User: What chemical problem does this site pose? The target is a histidine kinase/HSP90-like ATPase domain-containing protein from unclassified Eubacteriales, and the binder is a nanobody, with each chain numbered sequentially.

Target: MSNNTIKLSLPLNPAYVSTIRLTSSSISERMNFNVSEVEDIKTAISETATYIINSCNPQHCSSFDVTFKMEAEKLFVDILIPTACSDFLESQDNMSLIMIKGCMNEFKVDKDKLNNVTNIHLMKLKG

Starting nanobody: EVQLVESGGGLVQPGGSLRLSCAASGGFSSHLAMGWFRQAPGKEREFVAAIVLRNGFTAYADSVKGRFTISADNSKNTAYLQMNSLKPEDTAVYYCAKRMGAEQPDWGQGTLVTVSS

Predicted starting complex, target first:
Amino acid sequence: MSNNTIKLSLPLNPAYVSTIRLTSSSISERMNFNVSEVEDIKTAISETATYIINSCNPQHCSSFDVTFKMEAEKLFVDILIPTACSDFLESQDNMSLIMIKGCMNEFKVDKDKLNNVTNIHLMKLKG
Amino acid sequence: EVQLVESGGGLVQPGGSLRLSCAASGGFSSHLAMGWFRQAPGKEREFVAAIVLRNGFTAYADSVKGRFTISADNSKNTAYLQMNSLKPEDTAVYYCAKRMGAEQPDWGQGTLVTVSS
Repeated sequence: MSNNTIKLSLPLNPAYVSTIRLTSSSISERMNFNVSEVEDIKTAISETATYIINSCNPQHCSSFDVTFKMEAEKLFVDILIPTACSDFLESQDNMSLIMIKGCMNEFKVDKDKLNNVTNIHLMKLKG
Repeated sequence: EVQLVESGGGLVQPGGSLRLSCAASGGFSSHLAMGWFRQAPGKEREFVAAIVLRNGFTAYADSVKGRFTISADNSKNTAYLQMNSLKPEDTAVYYCAKRMGAEQPDWGQGTLVTVSS
């Protein structure tokens, strides 16, 4: 299999935070991250999902797409939302973003207003 | 019941130092972040500093980097903000904030810091 990718599309509903958290747990354990790293991944991803659900304007966004990409020593997580519902990401000083950044090796946001696509990029490296 | 009690505010001259404390009732957890925000008269509350308790990750507003240091003592359930090289622009009510997982932050009552000649 040349593609080590898992994709989810989730409604903007708190009920599905557990879905992404459990998926991230399953993937990170299968990749043999240690216990602390698994907790970091679960925390960052569930916090990101909750931040989106609580902050995104539901008139502009009904769902978000999550892609897990598994490489030998790295887990990449890319979360796609419409740029129109991404204004909350402009504050880099809130506590949710700080927790996410504290748990992952990479965190960045790429906005493309022309195509109405914003990518939230996270990466965890095995220690 | 979770309560946050700030202390250490006061009047200080420019260039001086203060240490703020924020004691949290209840325990710390691996998902907890503690932070400081401030609000000057007529302005919105702004972020100052935060610490993630499980791994010690810290973040600072650009306006305070190199002058302020956040720390925590998990055994005392207390976060600290060491404020050095204080400027009149740092005058504000300083609020402690606590976050557990995905919940909204809990806020303290605030402590006034005045930096004036």

Expert: The site is mostly helical and mixes two chemistries. The target's M95, I98 and M99 form a greasy patch beside G102, while its D40 and E47 carry negative charge. A binder has to cover the first and accommodate the second. All structures and binding effects here come from computer models, not measurements. Each variant is compared with the reference, the best design so far.

User: If G35→N and R99→Y were made in the starting nanobody, would binding suffer?

Expert: No, it is predicted to hold steady, so neither swap is kept. In CDR3, R99 forms a salt bridge with the target's E47; tyrosine substitutes a hydrogen bond and reaches the target's M99. In CDR1, N35 meets the target's M95, but the binder's F37 loses it. These trades may cancel.

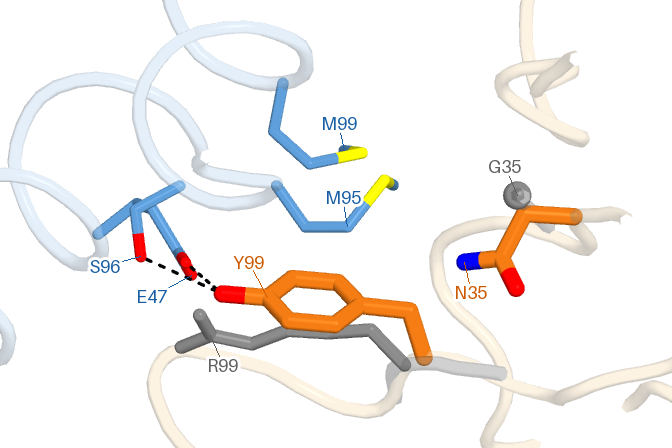
R99→Y and G35→N near the target's E47, M95, S96 and M99, with old side chains gray, new ones orange and target residues blue. Each close-up shows one of several predicted models, with close polar atoms joined by dashes; the text follows the consensus of the predictions, so the two can differ.

User: Do F57→L and A59→Q in CDR2 leave binding unchanged?

Expert: No, predicted binding goes down, and the reference stays. F57 spans the target's I98, K101 and G102, whereas leucine keeps only K101. Q59 hardly reaches I98, and the binder's F47 loses it too. Uncovering that hydrophobic side chain is the likely cost.

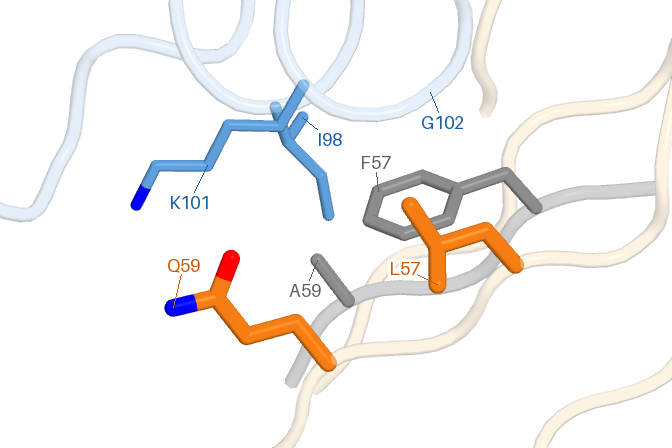
F57→L and A59→Q beside the target's I98, K101 and G102.

User: Which binds more tightly, the reference or a variant with N55→L and A102→E?

Expert: The reference, by a wide predicted margin. The variant has no reliably modelled placement, so explanations are tentative. Leucine cannot make N55's hydrogen bond to the backbone of the target's G102, and glutamate may bring unwelcome charge near the target's E47. Both swaps are dropped.

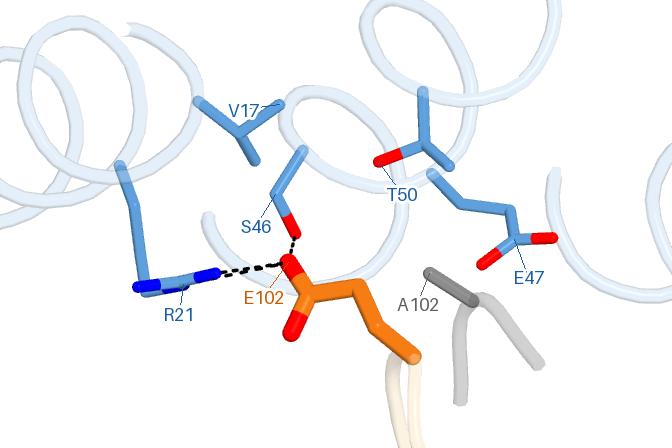
A102→E with the target's V17, R21, S46, E47 and T50.

User: Would A33→L with R99→L hurt binding?

Expert: No, it is expected to stay level, and the reference stands. L99 gives up the target's E47 and S96, keeping M95. In CDR1, L33 covers the target's M95 and I98, where alanine only grazed M95. Added hydrophobic contact may offset the lost salt bridge.

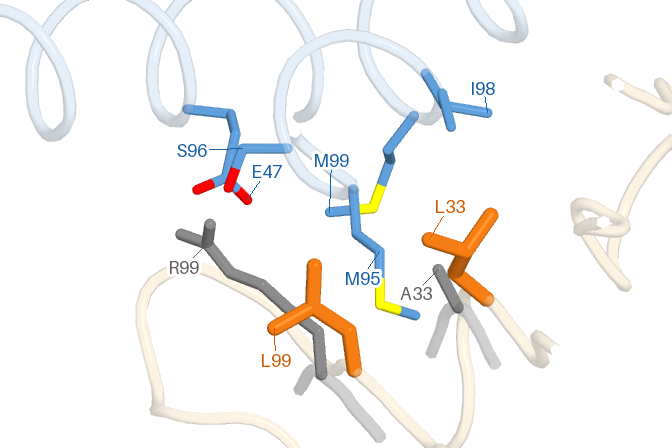
R99→L and A33→L near the target's E47, M95, S96, I98 and M99.

User: Does R99→K alone leave binding unchanged?

Expert: No, predicted binding goes up, and this becomes the reference. Lysine keeps the salt bridge with the target's E47 and the contacts with M95 and S96. It loses the hydrogen bond to S96 but adds the target's M99. Its slim hydrocarbon stem plausibly suits the methionines while its charged tip serves the acid.

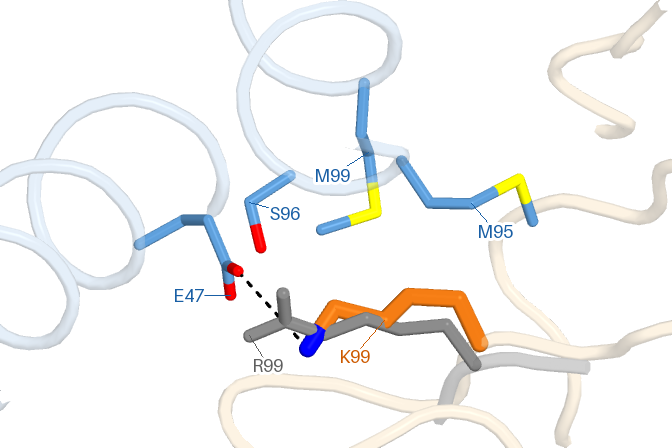
R99→K among the target's E47, M95, S96 and M99.

User: How does a variant with K98→Q and P105→E in CDR3 compare with the new reference?

Expert: They look equivalent in the predictions, so neither swap is kept. K98 has no stable target contact, and glutamine only brushes the target's M95. P105 rests against that methionine, while glutamate scarcely does, suggesting that this contact contributes little.

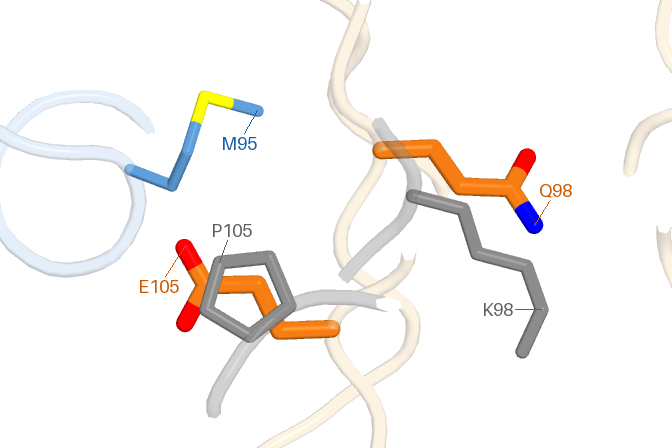
P105→E and K98→Q near the target's M95.

User: If N55→D and F57→Y were made, would binding suffer?

Expert: Yes, it is predicted to weaken, so the reference stays. D55 loses the hydrogen bond to the target's G102 backbone and puts negative charge near the target's D40. Y57 keeps the target's K101 and G102 but loses I98. Either change could be responsible.

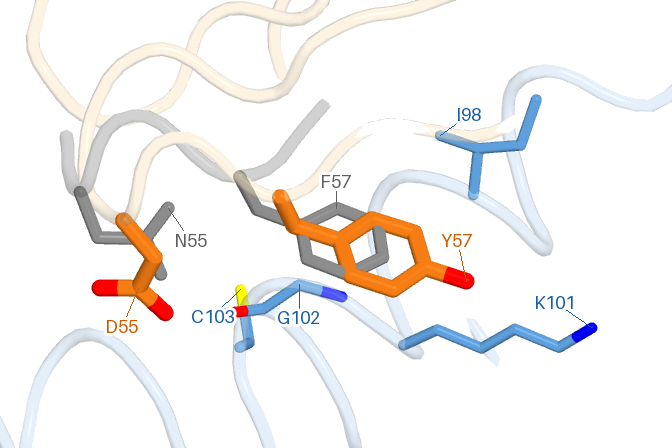
F57→Y and N55→D with the target's I98, K101, G102 and C103.

User: Is binding unchanged with A33→V and G101→R?

Expert: No, it rises in the model, and both swaps enter the reference. V33 lies against the target's M95 and M99. In CDR3, where glycine made only glancing contacts, R101 touches and hydrogen-bonds to the target's T43. The binder's K99 loses M99, but its H31 gains the target's D40, M99 and C103. The benefit may come from this broader coverage.

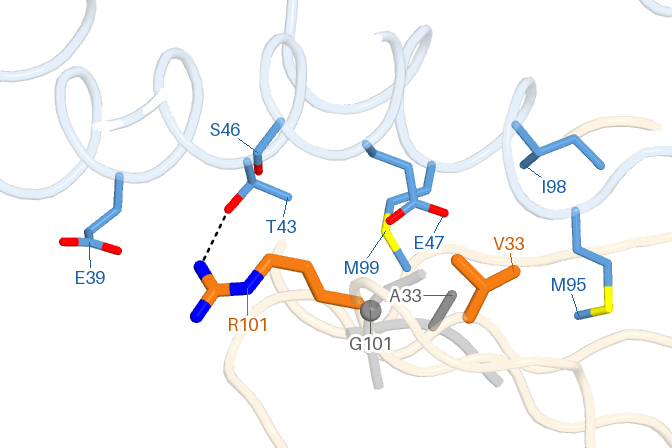
G101→R and A33→V near the target's T43, E47, M95 and M99.

User: Which binds more tightly, that reference or a variant with K99→S and Q104→H?

Expert: The reference is predicted to, and it stays. Serine keeps the target's M95 but loses S96 and the E47 salt bridge. H104 loses glutamine's faint contact with the target's N54, and the binder's H31 sheds its recent gains. Leucine and tyrosine at 99 were tolerated alongside other swaps, so serine's small size may matter as well as the missing charge.

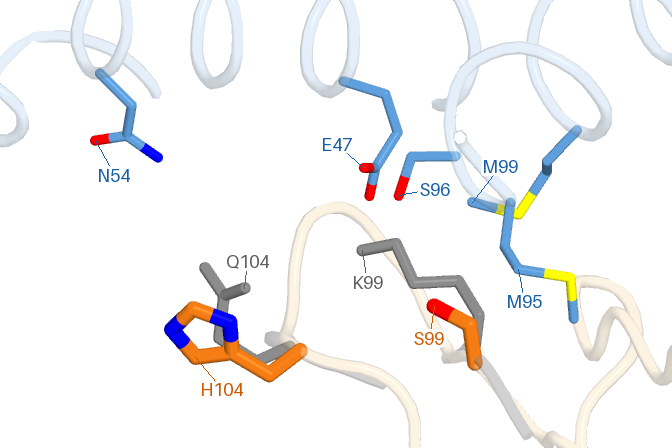
K99→S and Q104→H with the target's E47, N54, M95, S96 and M99.

User: Would binding suffer with R54→S and R101→P?

Expert: No, it is predicted to improve, making this the reference. In CDR2, S54 gives up arginine's salt bridge with the target's D40 and hydrogen bond to S36. P101 loses the hydrogen bond to the target's T43 but still rests on it and adds M99. Proline may also stiffen the loop, and exposed salt bridges often earn little, though neither swap is tested alone.

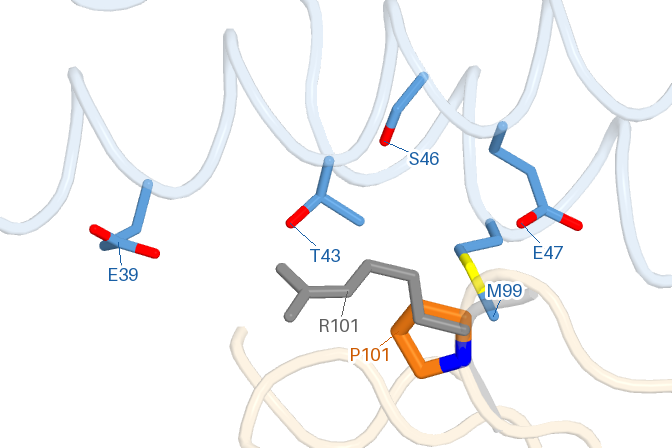
R101→P near the target's E39, T43, S46, E47 and M99.

User: Do A50→Y and N55→D leave binding unchanged?

Expert: No, predicted binding falls sharply, and both are dropped. In CDR2, Y50 keeps the target's I98, adds M95 and hydrogen-bonds to the backbone of D93 and N94. Yet the binder's F47 and A59 both lose I98, as though the ring crowds them off. D55 again forfeits the hydrogen bond to the target's G102. New contacts need not repay those they displace.

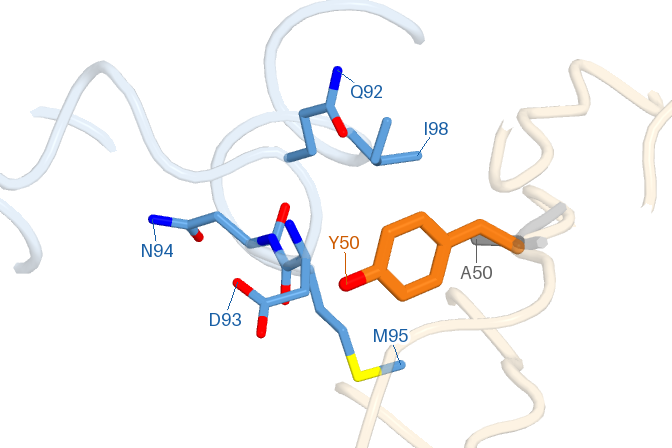
A50→Y beside the target's D93, N94, M95 and I98.

User: Compare a variant with G35→L and V52→A with the reference. Which binds more tightly?

Expert: The reference, according to the model, so it stays. L35 gains the target's M95, but the binder's V33 shifts from M95 to I98, and its H31 loses the target's T43 and C103. Position 52 only skims the target's I98 and G102 either way. CDR2 gains contacts with G102 elsewhere, so this mixed rearrangement offers no single explanation.

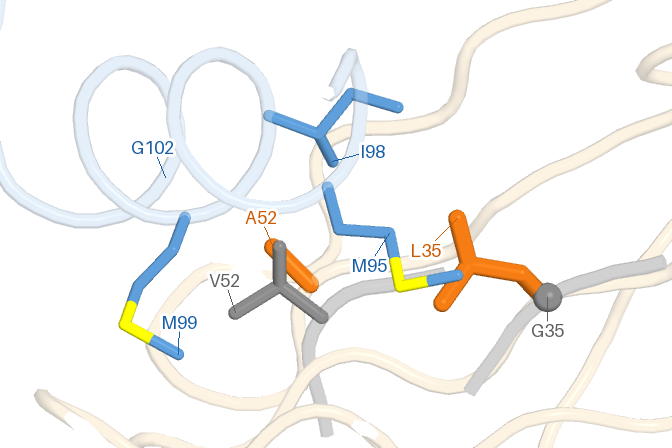
V52→A and G35→L near the target's M95, I98, M99 and G102.

User: If A50→L and A102→V were made, would binding suffer?

Expert: Yes, it is expected to weaken, and neither is kept. V102 retains alanine's backbone hydrogen bond to the target's E47. L50 adds the target's M95, but the binder's F47 loses I98, as it did with tyrosine. That points to limited room at 50, without isolating the cause.

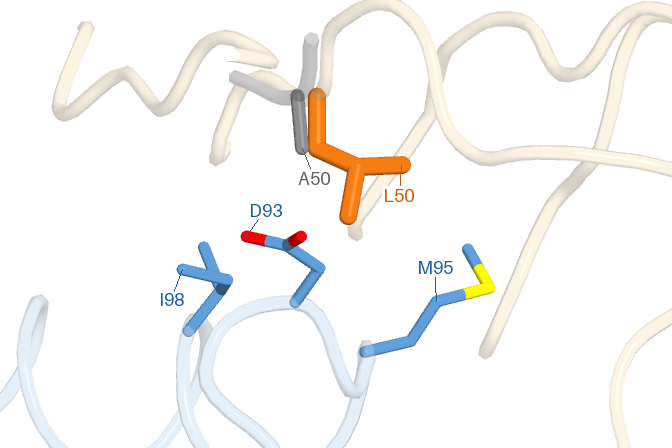
A50→L with the target's D93, M95 and I98.

User: Do V33→E and V52→L leave binding unchanged?

Expert: No, computed binding goes up, and this becomes the reference. E33 keeps the target's M95 and M99 and adds I98, presumably through its hydrocarbon stem, since no salt bridge appears. L52 settles against the target's G102, where the absence of a side chain leaves room. The binder's H31 loses the target's T43 and C103, apparently an affordable price.

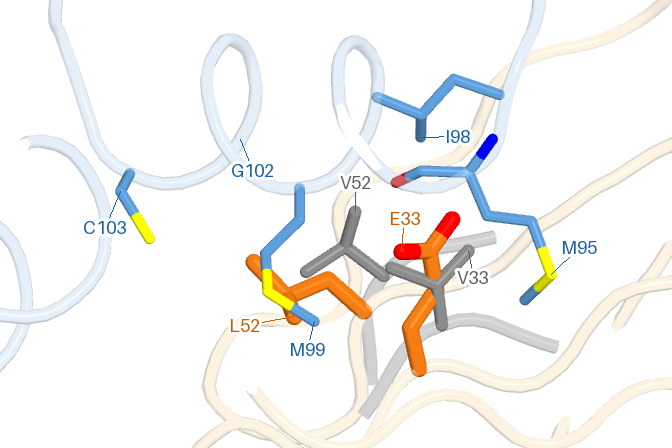
V33→E and V52→L near the target's M95, I98, M99, G102 and C103.

User: Which binds more tightly, this reference or a variant with E33→V and A102→L?

Expert: Neither; they are predicted to be equivalent, and the reference stays. The binder's V33 and A59 both lack contact with the target's I98. L102 trades the target's T50 for S46 and keeps its backbone hydrogen bond to E47, which needs no particular side chain. Glutamate at 33 seems optional.

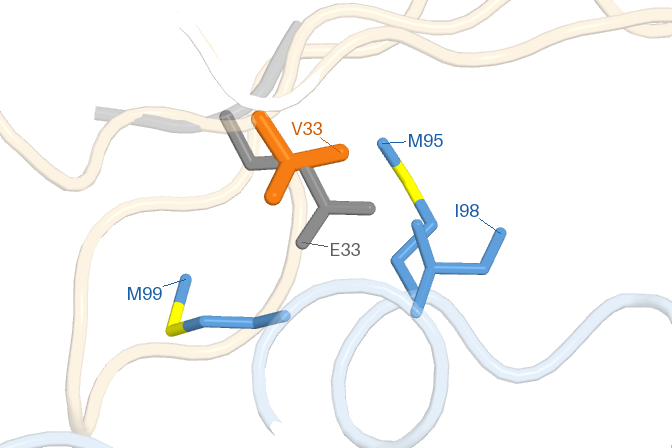
E33→V beside the target's M95, I98 and M99.

User: Would N55→K with A102→L weaken binding?

Expert: No, it holds steady in the model, and neither swap is kept. K55 exchanges the hydrogen bond to the target's G102 for a salt bridge with D40, but also approaches the target's positive K124. L102 again moves from the target's T50 to S46, while the binder's H31 and L52 gain contacts. The gains and costs may balance.

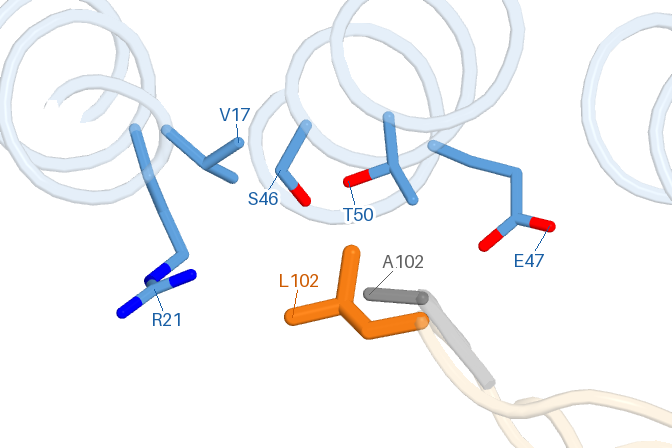
A102→L with the target's V17, R21, S46, E47 and T50.

User: Do S30→I and E33→V leave binding unchanged?

Expert: Yes, as predicted here, so the reference stands. In CDR1, I30 reaches the target's E39, where serine had no lasting contact. V33 again gives up the target's I98, and the binder's H31 regains T43 and C103. Extra contact at this polar edge brings no evident net benefit.

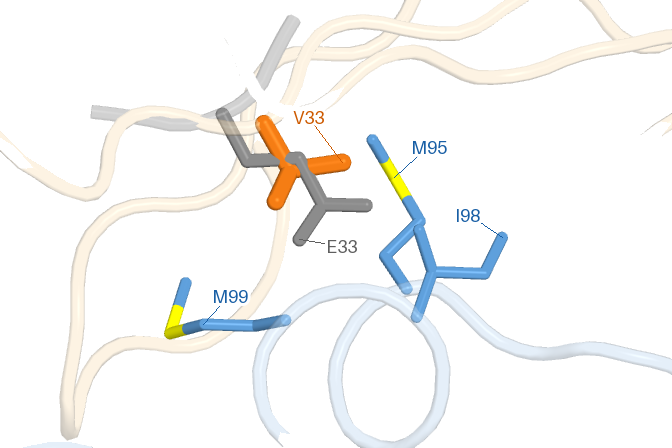
E33→V near the target's M95, I98 and M99.

User: Which design is best overall?

Expert: The one carrying A33→E, V52→L, R54→S, R99→K and G101→P. It is predicted to bind far better than the start, with a confidently modelled interface.

Final nanobody: EVQLVESGGGLVQPGGSLRLSCAASGGFSSHLEMGWFRQAPGKEREFVAAILLSNGFTAYADSVKGRFTISADNSKNTAYLQMNSLKPEDTAVYYCAKKMPAEQPDWGQGTLVTVSS

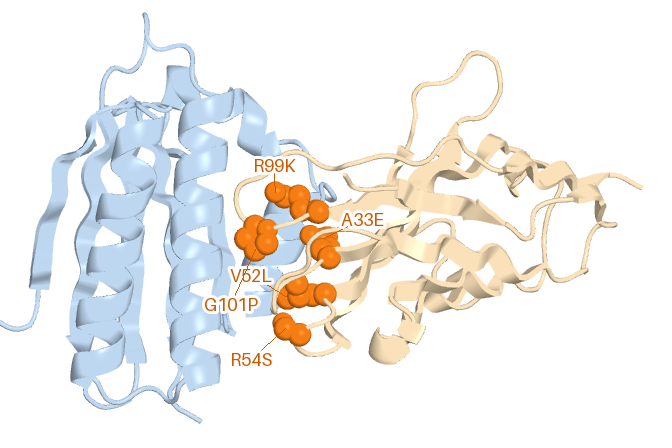
The whole final complex, with the target pale blue, the binder pale orange and side chains that differ from the start as orange spheres.

User: What does this target want from a binder?

Expert: The predictions favor close coverage of the target's M95, I98 and M99. On the binder, that means aromatic F47 and F57 with small A50 and A59 around I98, and a medium-sized residue at 33, glutamate or valine, against the methionines. Lysine at binder position 99, the only swap shown to help by itself in the model, joins this patch to the target's E47.

Around that core, the predictions favor the binder's P101 against the target's T43 and M99, and its L52 and N55 at the target's G102, though P101 and L52 each arrived with another swap. The binder's H31 hydrogen-bonds to the target's D40, while a salt bridge from binder position 54 looks dispensable. Alanine or leucine serves at binder position 102.

They disfavor variants with bulk at binder position 50, aspartate at 55, replacements for F57, serine at 99, or the pairs L55 with E102 and L35 with A52. All those warnings come from paired swaps, so individual blame remains uncertain.